# Fitting a minibinder to an Hpt domain

A lone phenylalanine sits among leucines, serines and a methionine in a mostly helical site on the target, an Hpt domain-containing protein from Lewinellaceae.

Target sequence: MVTKNYQHINLTYLDLMTDGDPETRNTLLDLLVEELQTVPAQLREAFERSEWVAALGIAHKMKSSLAFVGNDELIRSNQALWQGLHEKRDPAGLAVHLDALERLSPLAEAELLKEKKSQ

Starting binder, 90 residues: SIKDEIKKVVEKVEPVLEEAEKEVEGKLNAGPTPQSIKDAIIVEQIKGAADFAKRASEATNNPKTLRVLLKFLKLQLRKAKRQLKKVLSQ

Predicted structure:
């Protein structure tokens, strides 16, 4: 039997929200996977187009999603990006946080997909 | 409908959180304390949880899932009201 030993997700909070309902859990896992697949590219596009208000809104949306993914490095990177955009810091200095989101999101996504498969 | 009930709860929770956030921001601007920092964290946690549940409810039509999300949102509303009362009493 393969034991769950995830490096990039922690689903404790998701399990509290879903209260043991497998249909709800599966729906929310699907939503998290979709957001991890799409949001970093949306942030990169907004950065490339200098659409800072759009980038702020995207990072704001991700705050709630990442709490349920439960990856601390993703959470911290998104918070730093959001904070820098909110304070109108130089976007060039924020690129490191966007790079982290792009690197880590596929790793968390892969583990969410593994969790869906094991259900 | 369950989605209408969810919308009504979201419409109640959002202004409570906006008021609590504004009060906490005022306290932080006047000089952060351990209590005002904790209150800000709690307000942000409730806000994030309610936002995710709202977005999840928009992604599904499954009535069982919508009922679970509605129950969770009602909990967030109670937490938001309790937190606002706490912040206003300081």
């Amino acid at each position: 039997m393969v034991t769950k030993n995830y490096q990039h997700i922690n689903l404790t909070y998701l399990d509290l929200m879903t209260d043991g309902d497998p249909e709800t859990r599966n729906t929310l896992l699907d939503l998290l996977v979709e957001e991890l697949q799409t949001v970093p590219a949306q942030l990169r596009e907004a950065f490339e187009r200098s659409e800072w208000v759009a980038a702020l809104g995207i990072a704001h949306k991700m705050k709630s999603s990442l709490a349920f993914v439960g990856n601390d490095e993703l959470i911290r990177s998104n918070q730093a990006l959001w904070q820098g955009l909110h304070e109108k810091r130089d976007p060039a200095g924020l690129a490191v946080h966007l790079d982290a989101l792009e690197r880590l999101s596929p790793l968390a996504e892969a583990e969410l997909l593994k969790e869906k498969k094991s259900q | 409908s369950i989605k209408d009930e969810i919308k009504k709860v979201v419409e109640k929770v959002e202004p409570v959180l906006e008021e609590a956030e504004k009060e906490v921001e005022g306290k932080l601007n006047a000089g952060p304390t351990p209590q005002s920092i904790k209150d800000a964290i709690i307000v942000e946690q409730i806000k994030g949880a309610a936002d995710f549940a709202k977005r999840a409810s928009e992604a599904t039509n499954n009535p069982k899932t919508l009922r679970v999300l509605l129950k969770f949102l009602k909990l967030q509303l109670r937490k938001a009201k309790r937190q606002l009362k706490k912040v206003l009493s300081q």

Every structure and binding effect here is computed from a model's assessment of the interface, and none is measured. Each mutant edits the binder and is compared with the incumbent, the best design so far.

## Helix 1 and the face of helix 2

What does changing valine 13 to isoleucine do?

Prediction: The edit is expected to be neutral and is not kept. Neither side chain at this helix 1 position makes lasting contact with the target.

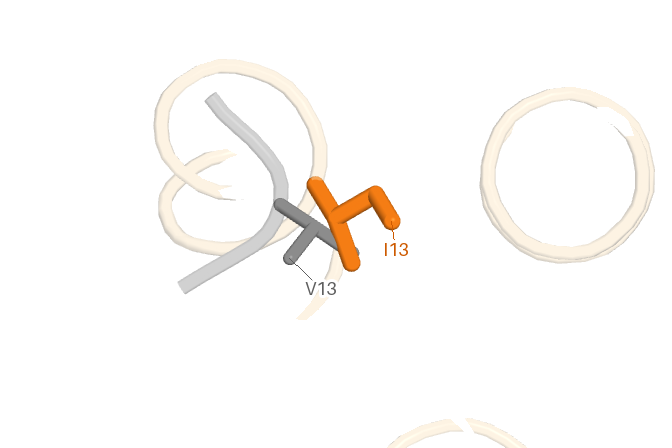
Valine 13 to isoleucine, with no target residue near enough to draw; close-ups show old side chains in gray, new ones in orange and target residues in blue. These views use one predicted model apiece and draw its polar contacts as dashes; the description keeps to bonds found in a majority of the models.

How does phenylalanine 52 to valine fare?

Prediction: Computed affinity is about the same, and Phe52 stays. From helix 2, its ring lies against target Met17, Leu28, Leu31, Leu32, Ser64, Ser65 and Phe68. Valine reaches only Met17, Ser64 and Phe68, but new packing by binder Ala56 and Leu69 may compensate.

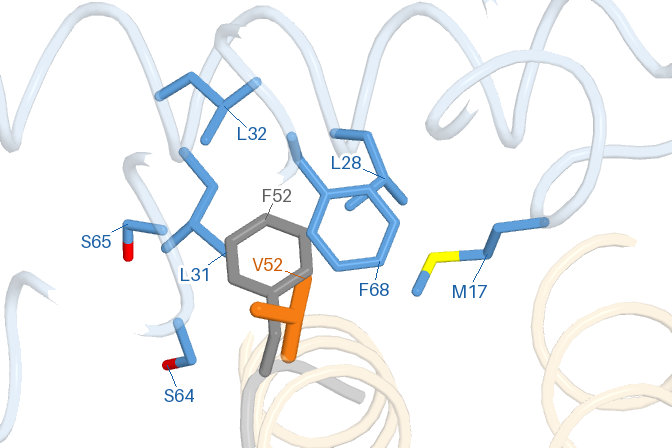
Phenylalanine 52 to valine, with target Met17, Leu28, Leu31, Leu32 and Phe68.

What follows from aspartate 51 to leucine?

Prediction: The calculation has no preference, so the incumbent stands. A hydrogen bond to target Ser64 becomes packing against the same residue, apparently an even trade.

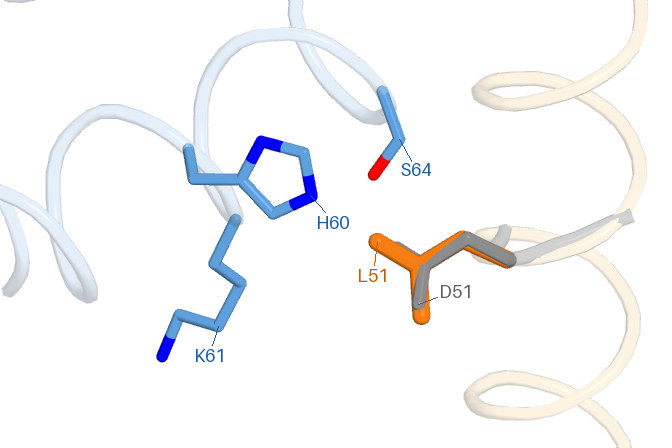
Aspartate 51 to leucine, with target His60, Lys61 and Ser64.

What if isoleucine 42 to methionine accompanies alanine 56 to lysine?

Prediction: Predicted affinity is higher, and this mutant becomes the incumbent. Binder Ala56 only grazes target Leu28 and Leu31, whereas lysine rests on Leu31 and forms a salt bridge with target Glu35. Position 42 has no steady contact before or after. The binder also shifts, bringing its Gln45 onto target Tyr13 and its Thr65 onto Leu31 while losing hydrogen bonds to target Ser64. Lysine's hydrocarbon stem and charged tip plausibly suit a leucine beside an acid, though neither edit is tested alone.

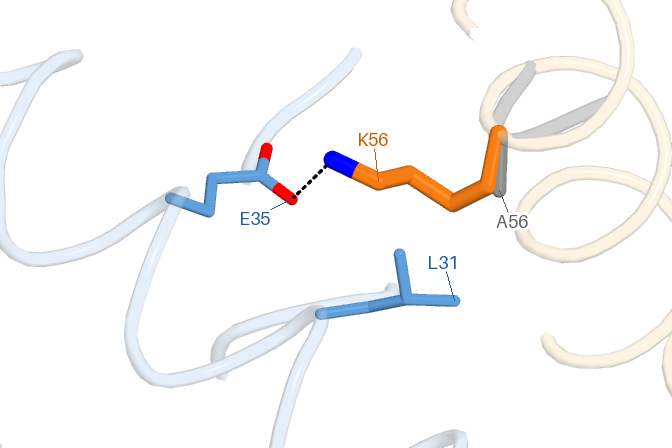
Alanine 56 to lysine, with target Leu31 and Glu35 and the old binder laid onto the new pose.

## Helices 2 and 3 around target Met17 and Thr24

How do alanine 49 to glutamate and valine 68 to alanine fare together?

Prediction: The pair is strongly disfavored by the calculation and is dropped. Binder Ala49 just brushes target Tyr13, Met17 and Phe68; glutamate presses against them and hydrogen-bonds to Tyr13. On helix 3, binder Val68 covers target Glu23, Thr24 and Thr27, while alanine retains only Thr27. A charge in greasy surroundings, lost packing or both could be responsible.

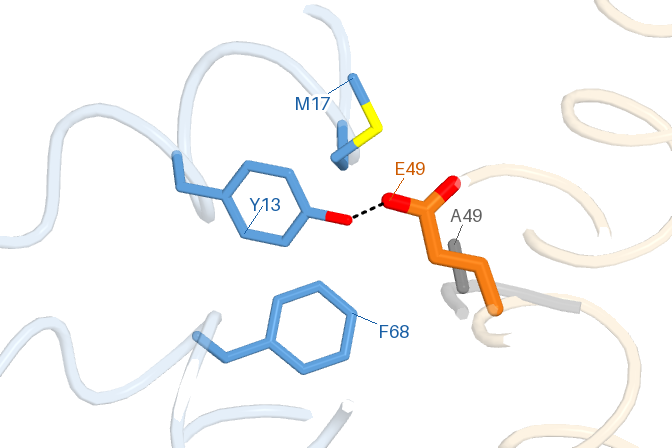
Alanine 49 to glutamate, with target Tyr13, Met17 and Phe68.

What comes of phenylalanine 72 to arginine with arginine 78 to leucine?

Prediction: Predicted affinity is far lower, and neither edit is kept. Binder Phe72 nestles among target Met17, Thr18, Thr24, Leu28 and Phe68, while binder Arg78 has no steady partner there. The mutant cannot be placed reliably. Forcing a charge into the ring's largely nonpolar niche is the likelier cause, although the edits are not separated.

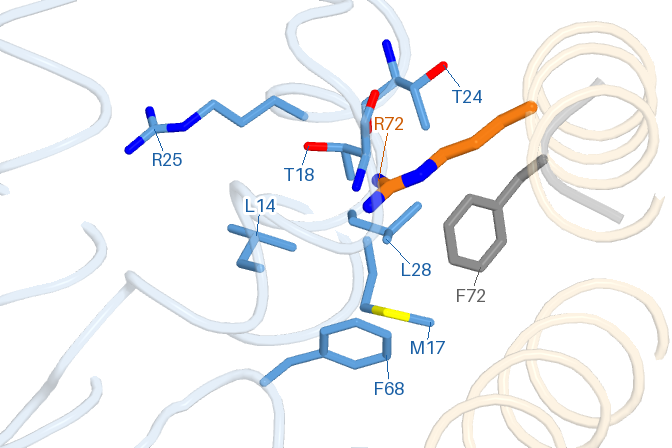
Phenylalanine 72 to arginine, laid onto the earlier pose, with target Met17, Thr18, Thr24, Leu28 and Phe68.

What does glutamine 76 to methionine do?

Prediction: The edit is predicted to be beneficial and joins the incumbent. Glutamine hydrogen-bonds to the backbone of target Met17, whereas methionine packs against that residue. Binder Ala49 gains a backbone hydrogen bond to target Tyr13 and packing with Met17, and binder Lys79 gains a salt bridge to target Asp19. A flexible nonpolar partner for Met17 may help both helices settle.

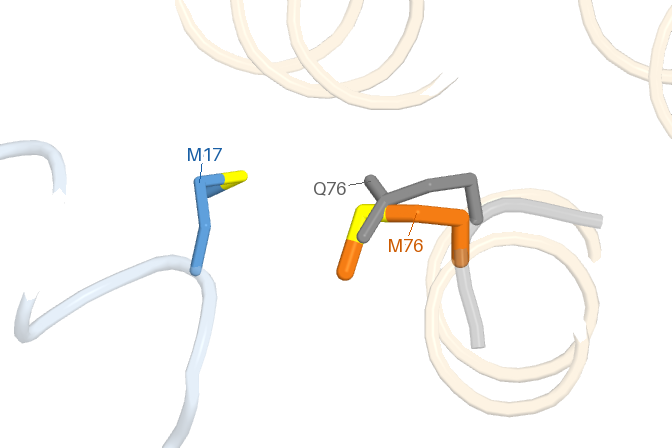
Glutamine 76 to methionine, with target Met17.

How does isoleucine 46 to valine compare?

Prediction: Expected affinity hardly moves, and Ile46 remains. Both side chains merely skim target Met17, so shortening this one probably sacrifices little.

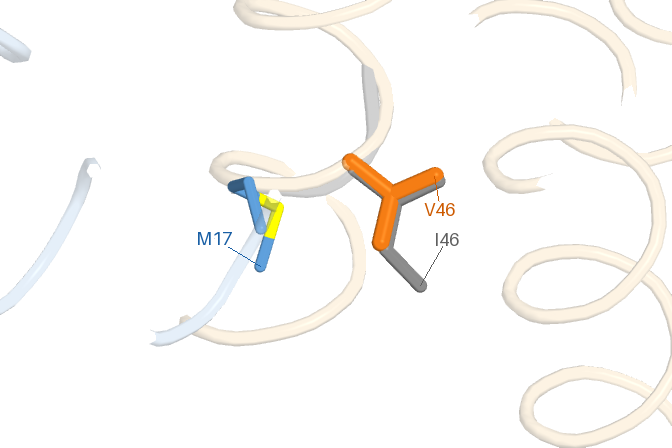
Isoleucine 46 to valine, with target Met17.

What happens with lysine 56 to tyrosine plus valine 68 to histidine?

Prediction: The calculation disfavors this mutant, so the incumbent holds. The binder adopts a different pose. Its Tyr56 only brushes target Thr24, without lysine's hold on Leu31 and Glu35, and its His68 meets target Asp19 instead of Glu23, Thr24 and Thr27. Either ring could be prompting the rearrangement.

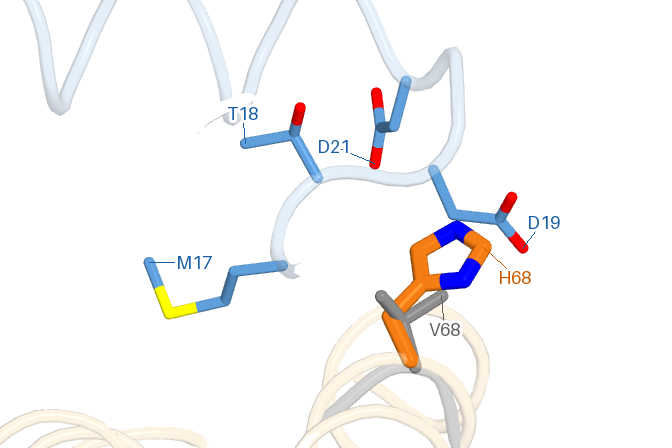
Valine 68 to histidine, with target Met17, Thr18, Asp19 and Asp21 and the old binder laid onto the new pose.

## Along helix 2

What is the effect of glutamate 44 to alanine?

Prediction: It is computed to be neutral and is not adopted. Binder Glu44 forms a salt bridge with target Lys63 in the starting design but scarcely reaches it in the incumbent. Alanine makes no steady contact, and there seems little left to lose.

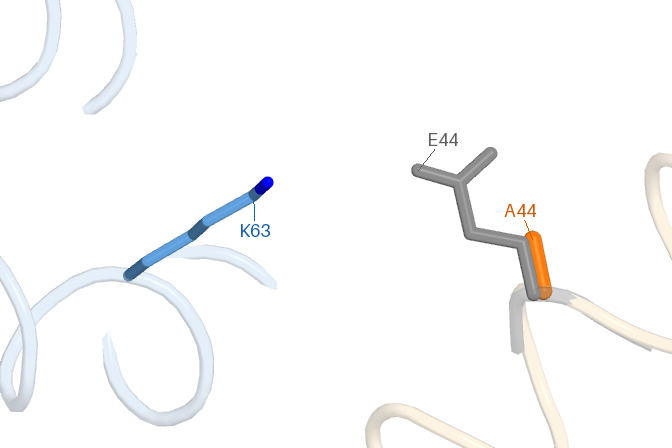
Glutamate 44 to alanine, with target Lys63.

What about phenylalanine 52 to arginine?

Prediction: This edit is predicted to be severely deleterious and is discarded. The ring sits against target Leu28, Leu31, Leu32, Ser64, Ser65 and Phe68; with arginine, no dependable binding arrangement emerges. Since valine is tolerated in the starting design, the patch seems to accept a smaller nonpolar group far more readily than a long, charged one.

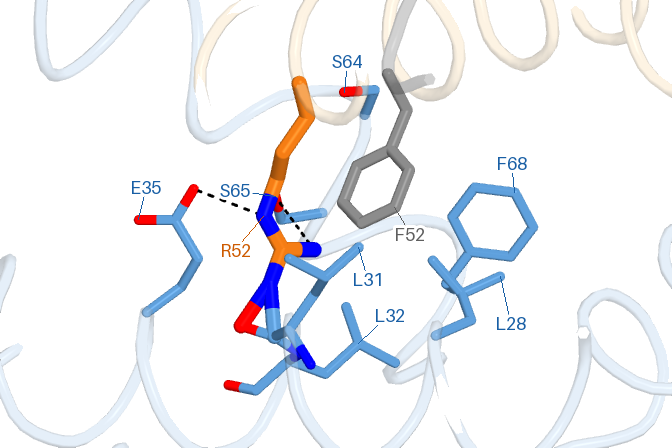
Phenylalanine 52 to arginine, with target Leu28, Leu31, Leu32, Glu35 and Phe68.

How does isoleucine 46 to leucine fare?

Prediction: Modelled affinity is similar, leaving the incumbent in place. Leucine turns a glancing touch on target Met17 into packing, but binder Gln45 loses its own contact with Met17, perhaps cancelling the gain.

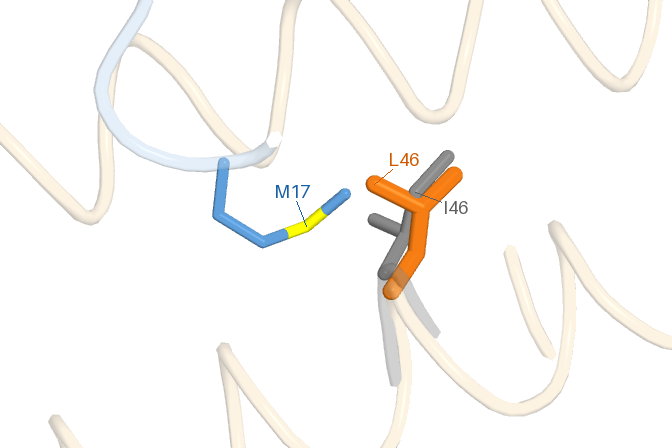
Isoleucine 46 to leucine, with target Met17.

What do methionine 42 to phenylalanine and glycine 48 to lysine do together?

Prediction: The pair is neutral in the calculation and is not carried forward. Binder Phe42 lies against target Leu16 and Met17, which methionine only grazes. Binder Lys48, like glycine, skims target Tyr13 and Ser64, and also brushes Ala67. The contacts do not explain why the extra packing brings no clear gain.

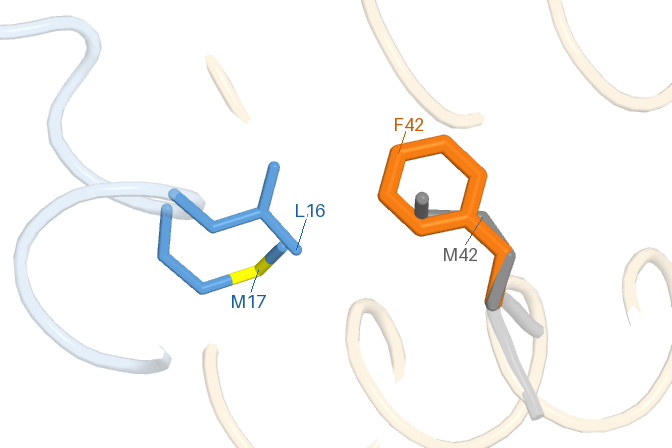
Methionine 42 to phenylalanine, with target Leu16 and Met17.

## The target's acidic loop and neighboring helices

What follows from lysine 71 to tryptophan?

Prediction: Predicted affinity is essentially unchanged, and Lys71 stays. Its salt bridges to target Asp21 and Glu23 give way to ring packing against Asp21 and Thr24, suggesting that this edge accepts either kind of contact.

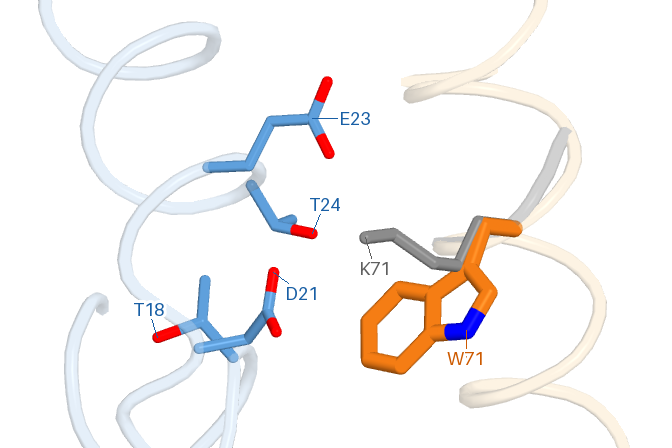
Lysine 71 to tryptophan, with target Thr18, Asp21, Glu23 and Thr24.

How does alanine 49 to leucine compare?

Prediction: Predicted affinity is lower, so alanine is retained. Leucine packs against target Tyr13, Met17 and Phe68, but the backbone hydrogen bond to Tyr13 disappears. Binder Phe52 also loses target Leu28 and Ser64, and binder Gln45 loses Met17. Bulk here may crowd neighbors out of place, which also fits the mutant containing Glu49.

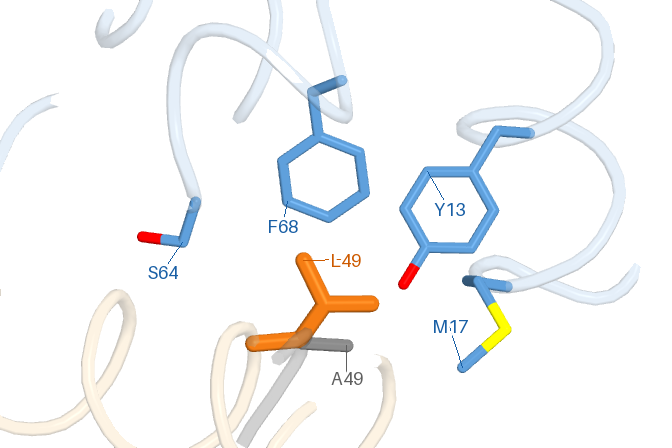
Alanine 49 to leucine, with target Tyr13, Met17, Ser64 and Phe68.

What does arginine 55 to glutamine do?

Prediction: The calculation rates the two alike, and the incumbent stands. Glutamine still leans on target Lys61 but lacks arginine's salt bridge to Glu35 and hydrogen bonds to Ser65 and the Lys61 backbone. Why these losses cost so little is unclear from the contacts.

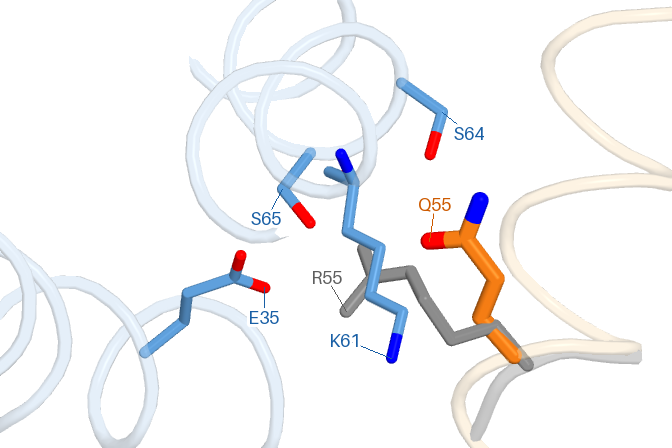
Arginine 55 to glutamine, with target Glu35, Lys61, Ser64 and Ser65.

What if lysine 56 to methionine accompanies leucine 75 to arginine?

Prediction: The combination is heavily disfavored by the calculation and is set aside. In a different pose, binder Met56 has no steady contact to replace lysine's with target Leu31 and Glu35. Binder Arg75 meets target Leu16, whereas leucine covers Thr18 and Asp19. The lost salt bridge may matter, but so may the new charge on helix 3.

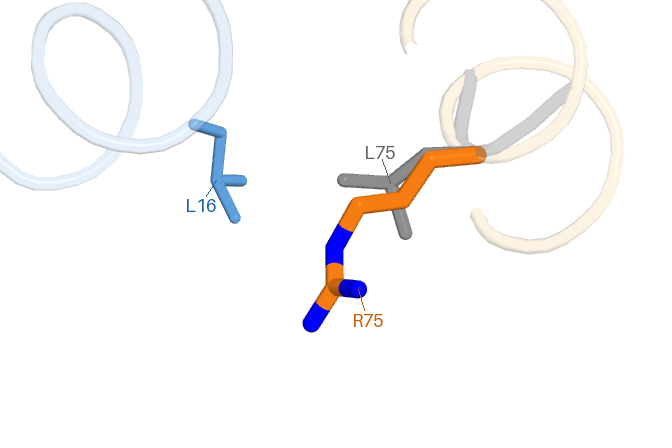
Leucine 75 to arginine, with target Leu16 and the old binder laid onto the new pose.

## The whole interface

The best design carries isoleucine 42 to methionine, alanine 56 to lysine and glutamine 76 to methionine. Its predicted affinity is far higher than the starting binder's, and its interface is modelled with confidence.

Final sequence: SIKDEIKKVVEKVEPVLEEAEKEVEGKLNAGPTPQSIKDAIMVEQIKGAADFAKRKSEATNNPKTLRVLLKFLKLMLRKAKRQLKKVLSQ

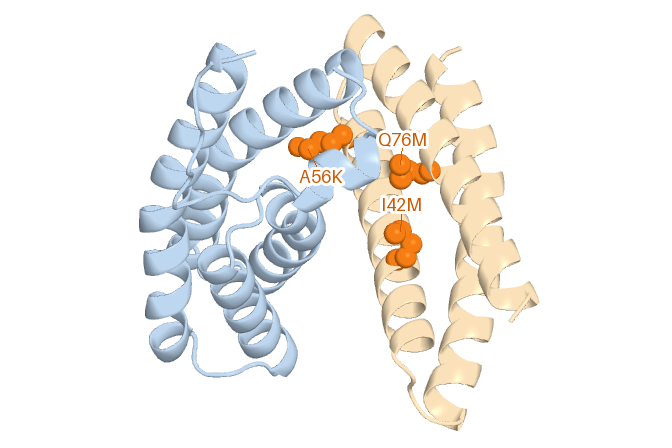
The final complex, with the target pale blue, the binder pale orange and side chains that differ from the start as orange spheres.

The predictions favor a nonpolar center: binder Phe52 against the target's leucines and Phe68, binder Phe72 against Met17, Leu28 and Phe68, and binder Met76 against Met17. They also prefer a small residue at binder position 49, beside target Tyr13. Around this center, the favored design sets Lys56 against target Leu31 and Glu35, Val68 against target Thr24 and Thr27, and Leu75 against target Thr18 and Asp19, although the evidence for these three comes only from paired edits.

Binder positions 44, 46, 51, 55 and 71 tolerate the replacements tried. The calculations argue against bulk at 49, against arginine at 52 and probably 72, and, more tentatively, against giving up the lysine at 56.